The target is an HNH endonuclease signature motif containing protein from Sporomusa.

Target sequence, possibly a single domain: MMVTPIPKTPRVSDRKTFERCKSETCEVDGSPTYGIGPHHIITRGASGPDIPENLIQLCWTCHYVKIPAGKYSQDFLFGVVGRRLRKSGEECRKAVRRAMGYAVT

Starting nanobody, numbered sequentially along the chain: QVQLQESGGGLVQAGGSLRLSCAASGTTFSSYDYGWYRQAPGKERELVAGITSSGGTNYADSVKSRFTISRDNAKNTVYLQMNSLKPEDTAVYYCAAHDSDDADKSYWGQGTQVTVSS

Backbone model:
Amino acid sequence: MMVTPIPKTPRVSDRKTFERCKSETCEVDGSPTYGIGPHHIITRGASGPDIPENLIQLCWTCHYVKIPAGKYSQDFLFGVVGRRLRKSGEECRKAVRRAMGYAVT
Amino acid sequence: QVQLQESGGGLVQAGGSLRLSCAASGTTFSSYDYGWYRQAPGKERELVAGITSSGGTNYADSVKSRFTISRDNAKNTVYLQMNSLKPEDTAVYYCAAHDSDDADKSYWGQGTQVTVSS
Repeated sequence: MMVTPIPKTPRVSDRKTFERCKSETCEVDGSPTYGIGPHHIITRGASGPDIPENLIQLCWTCHYVKIPAGKYSQDFLFGVVGRRLRKSGEECRKAVRRAMGYAVT
Repeated sequence: QVQLQESGGGLVQAGGSLRLSCAASGTTFSSYDYGWYRQAPGKERELVAGITSSGGTNYADSVKSRFTISRDNAKNTVYLQMNSLKPEDTAVYYCAAHDSDDADKSYWGQGTQVTVSS
């Protein structure tokens, strides 16, 4: 039984959106970011798109230490982004899945 | 793929200086962010200093004003100048290369020992 087709579209790449999602403060803990780029919640390796719903600005420690250590779930990160975008974390995840070419229910 | 080789560690008296080097092999050196981390026995690994691909720097409070991180894109090398060293700076120092676009893509060196004697 097939539930969801494998995405067929190229990864959505949008440098302008990526740069617009940079900020000087971490969206998780408020620490300075010192100009590092935002984190892809669905990673680029998993074809995560360059859309605001998938991009979260983190400080150095959150981005390079806590994310790889598994300290934050995707649901948590989408929730944080949702507050900035005035939508739920679930709405953010749906937008990301839509941009990846998945059917959204 | 990035490979990192640290050098410059050793034994130094308190108040002295050392310069650590981290040589990166790979054609994408300029696109990575680099960090120096340290770990003393029985302690967690901590960030010491970071430098972004655009040259922005950050430092742990414990080393601010004493340590300077820099990068030389022509030599594919990141440096940590450590001045006014204290016994509390004794640790294994690690260089890391971080892909700013994908936090899961980080590469680590093997580490270099720094020992500061009083």

All structures and outcomes here are computed predictions about the binding interface, not measurements.

What happens when T57I in the binder's CDR2 is combined with D101Y, D102N and K105Y in CDR3?

Prediction: The modelled interface improves. Asp101 had a salt bridge to the target's Arg44 and a backbone hydrogen bond to His40. Tyr101 gives these up, lying against Arg15, Phe18 and Arg44 and hydrogen bonding to Asp50. Aromatic rings pair well with both arginine and phenylalanine, which may explain the gain, though no edit is isolated here. Asn102 settles against Arg44 and the binder's Asp104 bonds to that arginine's backbone, while Ile57 and Tyr105 only graze the target. All four edits enter the baseline.

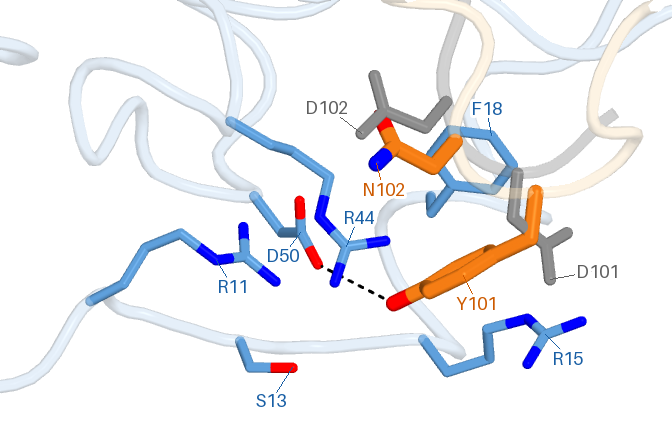
D101Y and D102N near the target's Arg15, Phe18, Arg44 and Asp50, with old side chains in gray, new ones in orange and target residues in blue. Throughout, dashed lines are the polar contacts of just the one model drawn; the description keeps to bonds found in a majority of the models.

How does the binder fare with I51T, Y101S, D104N and Y105H?

Prediction: This mutant is inferior by the score. Ser101 touches Arg44 but no longer reaches Arg15, Phe18 or Asp50. The pose shifts, and Asn104 leaves the target's Thr43, Arg44 and Gly45 to brush Ile67 and Pro68. Positions 51 and 105 had little contact to lose, so the loosened hold around Arg44 is the likelier cause. The baseline stays.

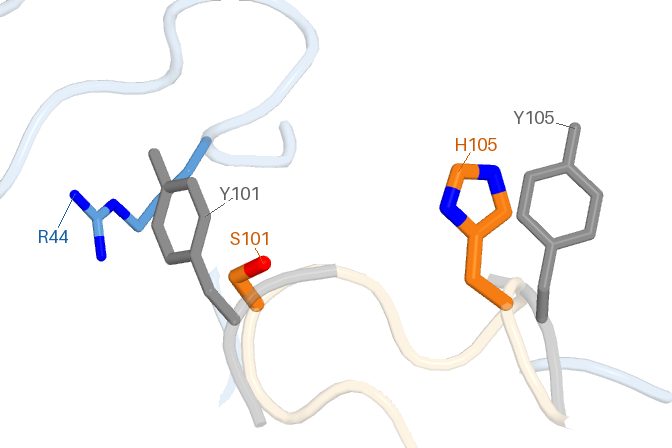
Y101S and Y105H, with the target's Arg44.

What about Y34F, N58S, Y101H and D104W in the binder?

Prediction: The modelled interface deteriorates sharply, and the edits are dropped. His101 hydrogen bonds to the target's Arg44 but lacks tyrosine's other partners. The pose again moves, with bulky Trp104 resting on Ile67 and Pro68, away from the backbone that aspartate bonded to. Contacts at binder positions 34 and 58 hardly change, which points toward the CDR3 edits.

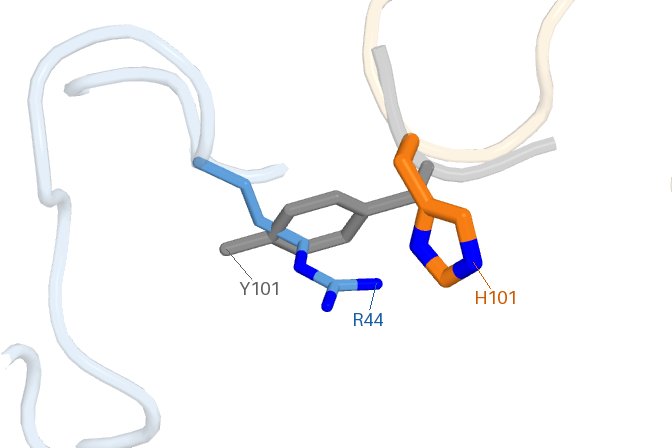
Y101H beside the target's Arg44.

What comes of Y34F, G50A, Y101Q and Y105L?

Prediction: Binding is predicted to weaken greatly. The binder's Ala50 adds packing against the target's Trp60, and its Phe34 skims that ring as tyrosine did. Gln101, however, has only a backbone hydrogen bond to Arg44, and Leu105 finds no lasting partner. New hydrogen bonds from CDR3 to His39 and His63 apparently cannot make up the difference, so the baseline holds.

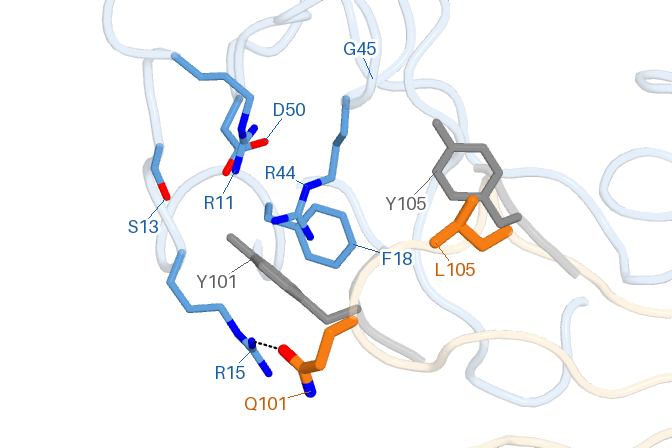
Y101Q and Y105L, with target residues including Arg15, Phe18, Arg44, Gly45 and Asp50.

What does Y105N do alone?

Prediction: It is inferior by the score and is set aside. Tyr105 only brushed the target's Gly45, and asparagine makes no stable contact. Nearby, the binder's Asp104 trades its bond to the Arg44 backbone for one to Thr43, and Tyr101 gains a bond to Arg44. These small changes do not clearly explain the loss, although the ring may help shape CDR3.

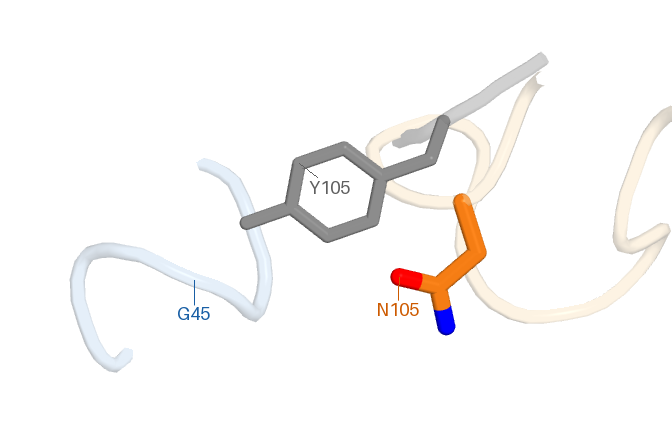
Y105N near the target's Gly45.

How does Y101E, an acid facing the target's Arg44, compare with tyrosine?

Prediction: The modelled interface deteriorates. Glu101 forms a salt bridge with Arg44, touches Phe18 and bonds through its backbone to His40, but the contacts with Arg15 and Asp50 disappear. This single edit suggests that a broad ring with a hydroxyl suits the site better than a complementary charge does. Tyr101 stays.

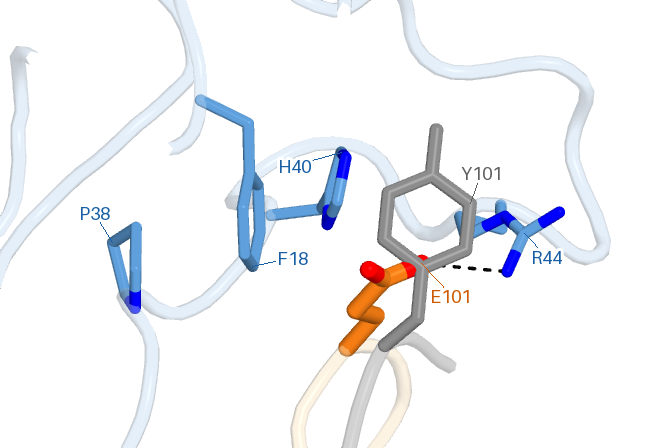
Y101E among the target's Phe18, His40 and Arg44.

What follows from S100K, Y101S, N102Y and D104G, all in CDR3?

Prediction: The mutant is far inferior by the score and is discarded. Lys100 and Gly104 have no persistent contacts, while Ser101 and Tyr102 merely graze the target's Arg44. The pose shifts, and the binder's Ala103 comes away from His63. With so much of the loop detached, no single edit can take the blame.

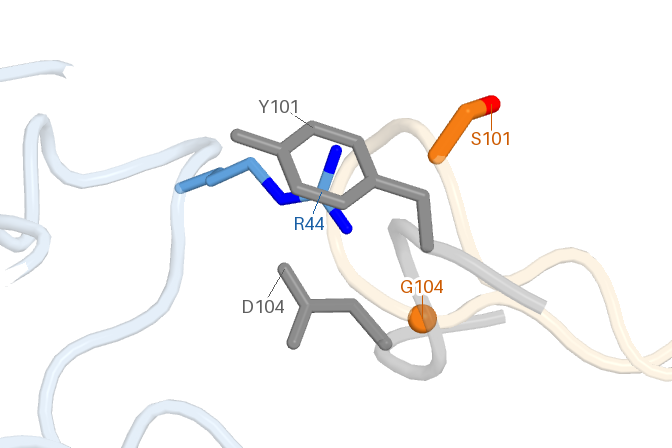
Y101S and D104G, with the target's Arg44.

And the binder edits D33N, Y34F, I51M and H98L, spread over all three CDRs?

Prediction: Binding is predicted to weaken substantially, so the baseline is unchanged. Asn33 still lies against the target's Trp60, Leu98 meets Trp60 and Tyr64 as histidine did, and Phe34 and Met51 remain at the fringe. The contacts do not account for this result.

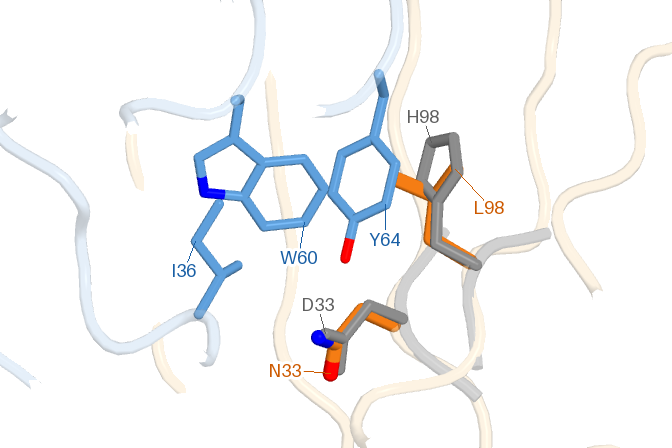
H98L and D33N near the target's Ile36, Trp60 and Tyr64.

What is the effect of S100Y in CDR3?

Prediction: This edit is predicted to strengthen binding. Serine scarcely reached the target's Phe18 and Gly37. Tyrosine packs against both, along with Glu19, Lys22 and Ile36, and hydrogen bonds to Glu19 and Lys22. It seems to fill unused space between a helix and a loop, where the ring can cover nonpolar surface and the hydroxyl can meet charged groups. The binder's Asn58 also gains contact with Trp60. Tyr100 joins the baseline.

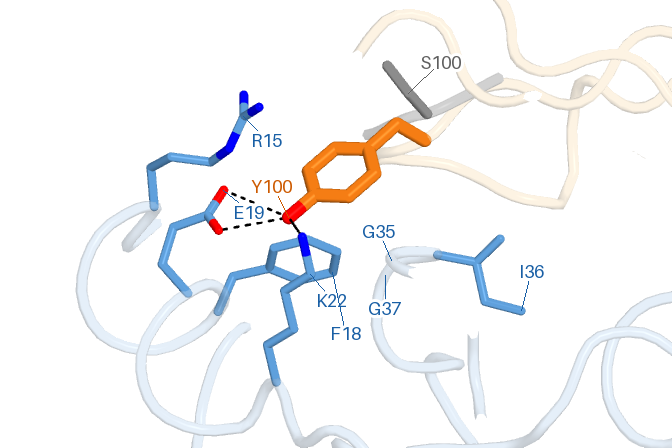
S100Y among the target's Phe18, Glu19, Lys22, Ile36 and Gly37.

With Tyr100 in place, what does Y101S do?

Prediction: The modelled interface deteriorates markedly. In this baseline, Tyr101 hydrogen bonds to the target's Arg11, Ser13 and Asp50 and packs against Arg15, Phe18 and Arg44. Serine only skims His40 and Arg44, its hydroxyl presumably too close to the backbone to do the same job. The loss spreads, as the binder's Tyr100 gives up its bond to Glu19 and its framework Glu44 loses a salt bridge to Lys71. Tyr101 is kept.

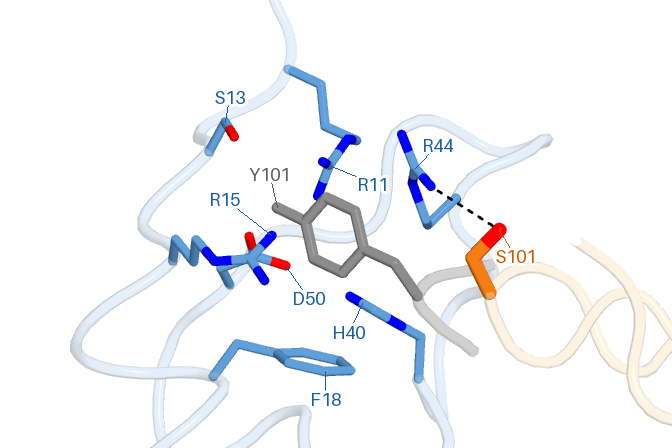
Y101S, with the target's Arg11, Ser13, Arg15, Phe18, Arg44 and Asp50.

How do I57T, Y100S, Y101R and N102D perform together?

Prediction: They are much inferior by the score, and none is retained. Ser100 loses nearly all of tyrosine's contacts, and Arg101, placed in an arginine-rich patch, has just a backbone bond to the target's Arg44. Asp102 gains a salt bridge to Arg44, while Thr57 stays peripheral. Removing both rings probably costs far more than the charge pair returns.

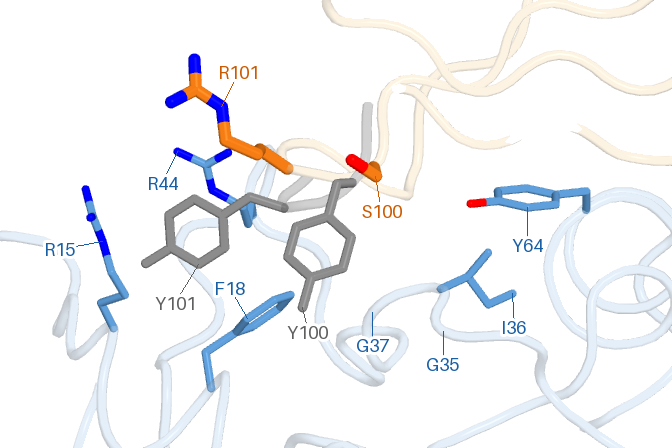
Y101R and Y100S, with target residues including Arg15, Phe18, Ile36 and Arg44.

What does D104Q change?

Prediction: The score is about level. Asp104 hydrogen bonds to the target backbone at Arg44 and Gly45, whereas glutamine keeps the Gly45 bond and leans on Thr43. The negative charge therefore seems dispensable when a polar side chain can still reach this backbone. The baseline keeps aspartate.

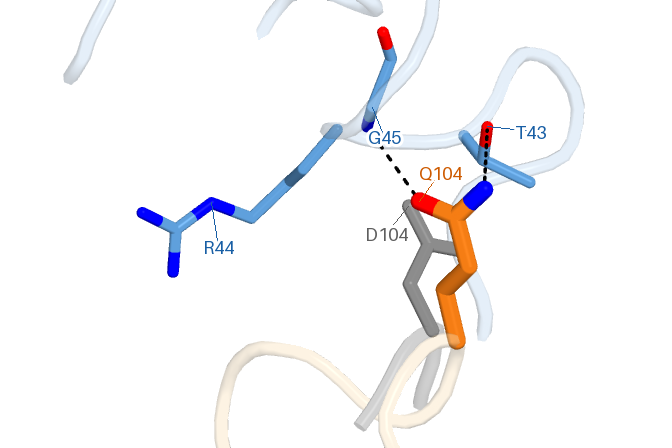
D104Q beside the target's Thr43, Arg44 and Gly45.

What happens with G56R in CDR2?

Prediction: The mutant is superior by the score. Glycine, having no side chain, made only glancing contact with the target's Tyr34. Arginine lies against that ring and forms a salt bridge with Glu24. Its length and positive charge appear to suit an aromatic with an acid nearby, and it displaces no existing contact. Arg56 is carried forward.

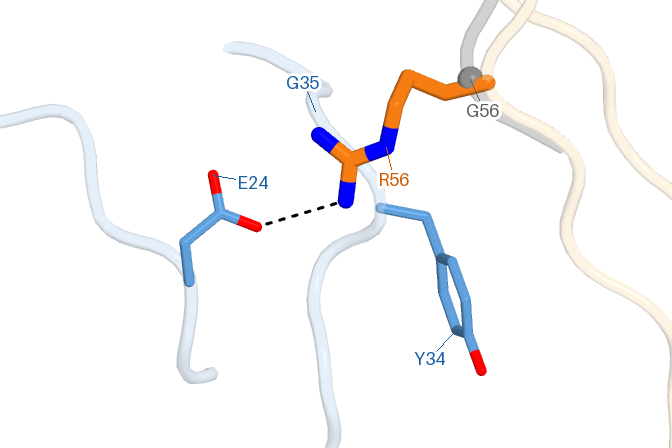
G56R near the target's Glu24 and Tyr34.

How does N102V in CDR3 fare?

Prediction: Modelled binding is essentially unchanged. Asn102 rested against the target's Arg44, and Val102 meets it through a backbone hydrogen bond, while the binder's Tyr101 loses its bond to Arg11. The asparagine amide does not look essential, but it stays in the baseline.

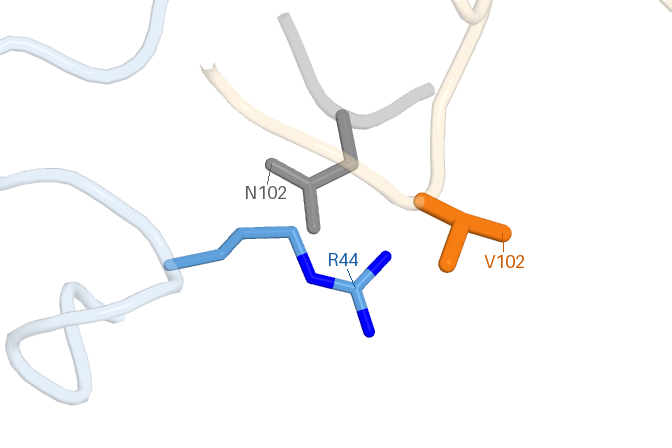
N102V beside the target's Arg44.

What about I57T alone, restoring the starting residue?

Prediction: The modelled interface neither improves nor deteriorates appreciably. Both side chains sit at the very edge of the target's Tyr34, and the binder's Asp33 moves into closer contact with Trp60. This suggests that T57I contributed little to the first mutant. Ile57 remains.

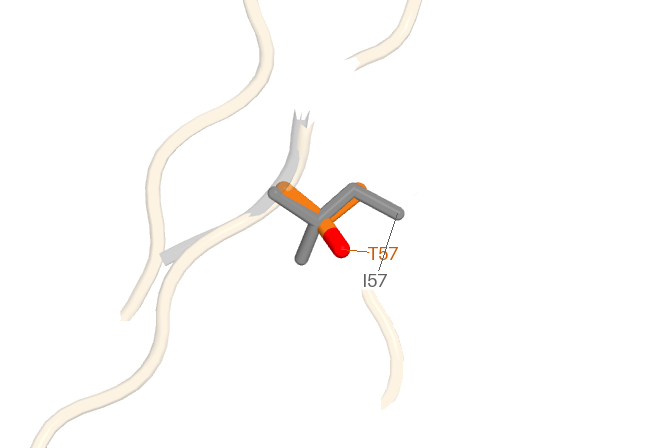
I57T, with no target residue close enough to draw.

What results from the binder edits D33T, G50F, Y100F and D104G?

Prediction: The mutant is far inferior by the score and is dropped. It cannot be placed reliably on the target, so its contacts are unknown. Phe100 lacks the hydroxyl for bonding to Glu19 and Lys22, Gly104 has no side chain, and Phe50 might crowd the target's Trp60, but these are only possible explanations.

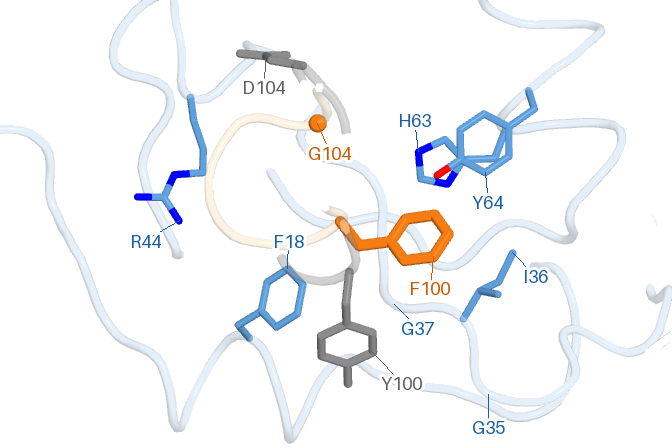
Y100F and D104G, with target residues including Phe18, Ile36 and Arg44.

How does the binder respond to D33Y, Y100K, N102W and D104Q?

Prediction: Binding is predicted to weaken. Lys100 gives up tyrosine's packing and hydrogen bonds and sits near the target's Lys22, where like charges would repel. Tyr33 gains packing on Ile36 and Trp60, Trp102 stays against Arg44, and Gln104 touches Thr43 without aspartate's backbone bonds. The binder's Tyr101 also switches hydrogen bonds from Arg11 and Ser13 to Arg15 and Glu19. Since D104Q was tolerated alone, Y100K is a plausible main cause. The baseline stands.

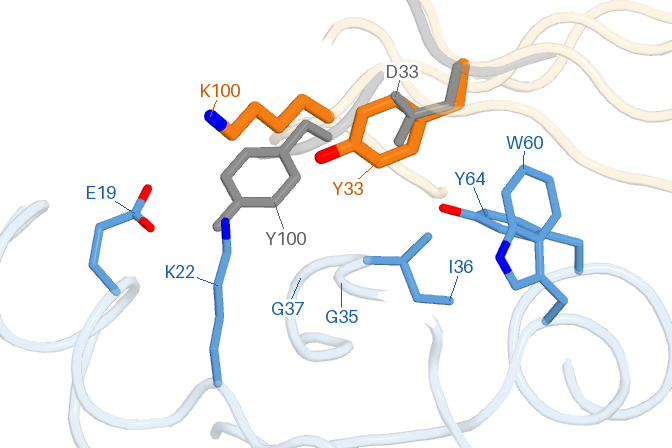
Y100K and D33Y, with the target's Glu19, Lys22, Ile36 and Trp60.

What does N102T do?

Prediction: It is roughly equal by the score. Threonine lies against the target's Arg44 just as asparagine does, again suggesting some freedom at this position. Asn102 is retained.

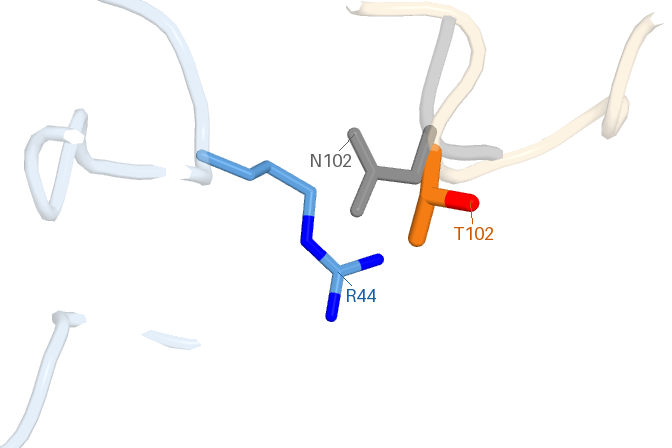
N102T next to the target's Arg44.

The best design overall carries G56R, T57I, S100Y, D101Y, D102N and K105Y. It has a confidently modelled interface and is predicted to bind far better than the starting nanobody.

Final sequence: QVQLQESGGGLVQAGGSLRLSCAASGTTFSSYDYGWYRQAPGKERELVAGITSSGRINYADSVKSRFTISRDNAKNTVYLQMNSLKPEDTAVYYCAAHDYYNADYSYWGQGTQVTVSS

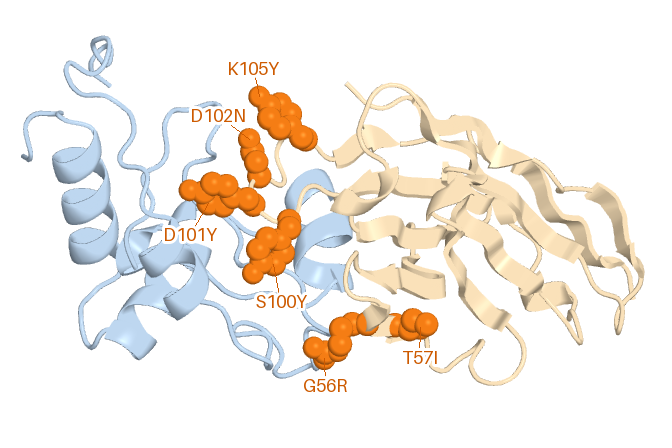
The whole final complex, with the target in pale blue, the binder in pale orange and side chains that differ from the start as orange spheres.

Against this target, the predictions favor neighboring tyrosines in CDR3. Tyr100 fits among the target's Phe18, Ile36 and Gly37 while bonding to Glu19 and Lys22. Tyr101 covers Arg15, Phe18 and Arg44 while bonding to Arg11, Ser13 and Asp50. In CDR2, they favor a long, positive side chain at position 56, reaching the target's Tyr34 and Glu24.

Binder position 104 suits a polar residue that can bond to the backbone around Gly45, with aspartate and glutamine about equal. Tyrosine is preferred to asparagine at 105, for unclear reasons. Position 102 accepts asparagine, valine or threonine, and 57 takes isoleucine or threonine. The binder's Tyr37, Leu47, Asn58 and His98 cover the target's Trp60, Tyr64 and Val65 between them. None was tested alone, so they are sensible to preserve.

The predictions argue against shrinking either central tyrosine, trading Tyr101 for a salt bridge, or placing a positive charge at 100 beside the target's Lys22. Glycine or tryptophan at 104 also deserves caution, although each appeared only alongside other edits.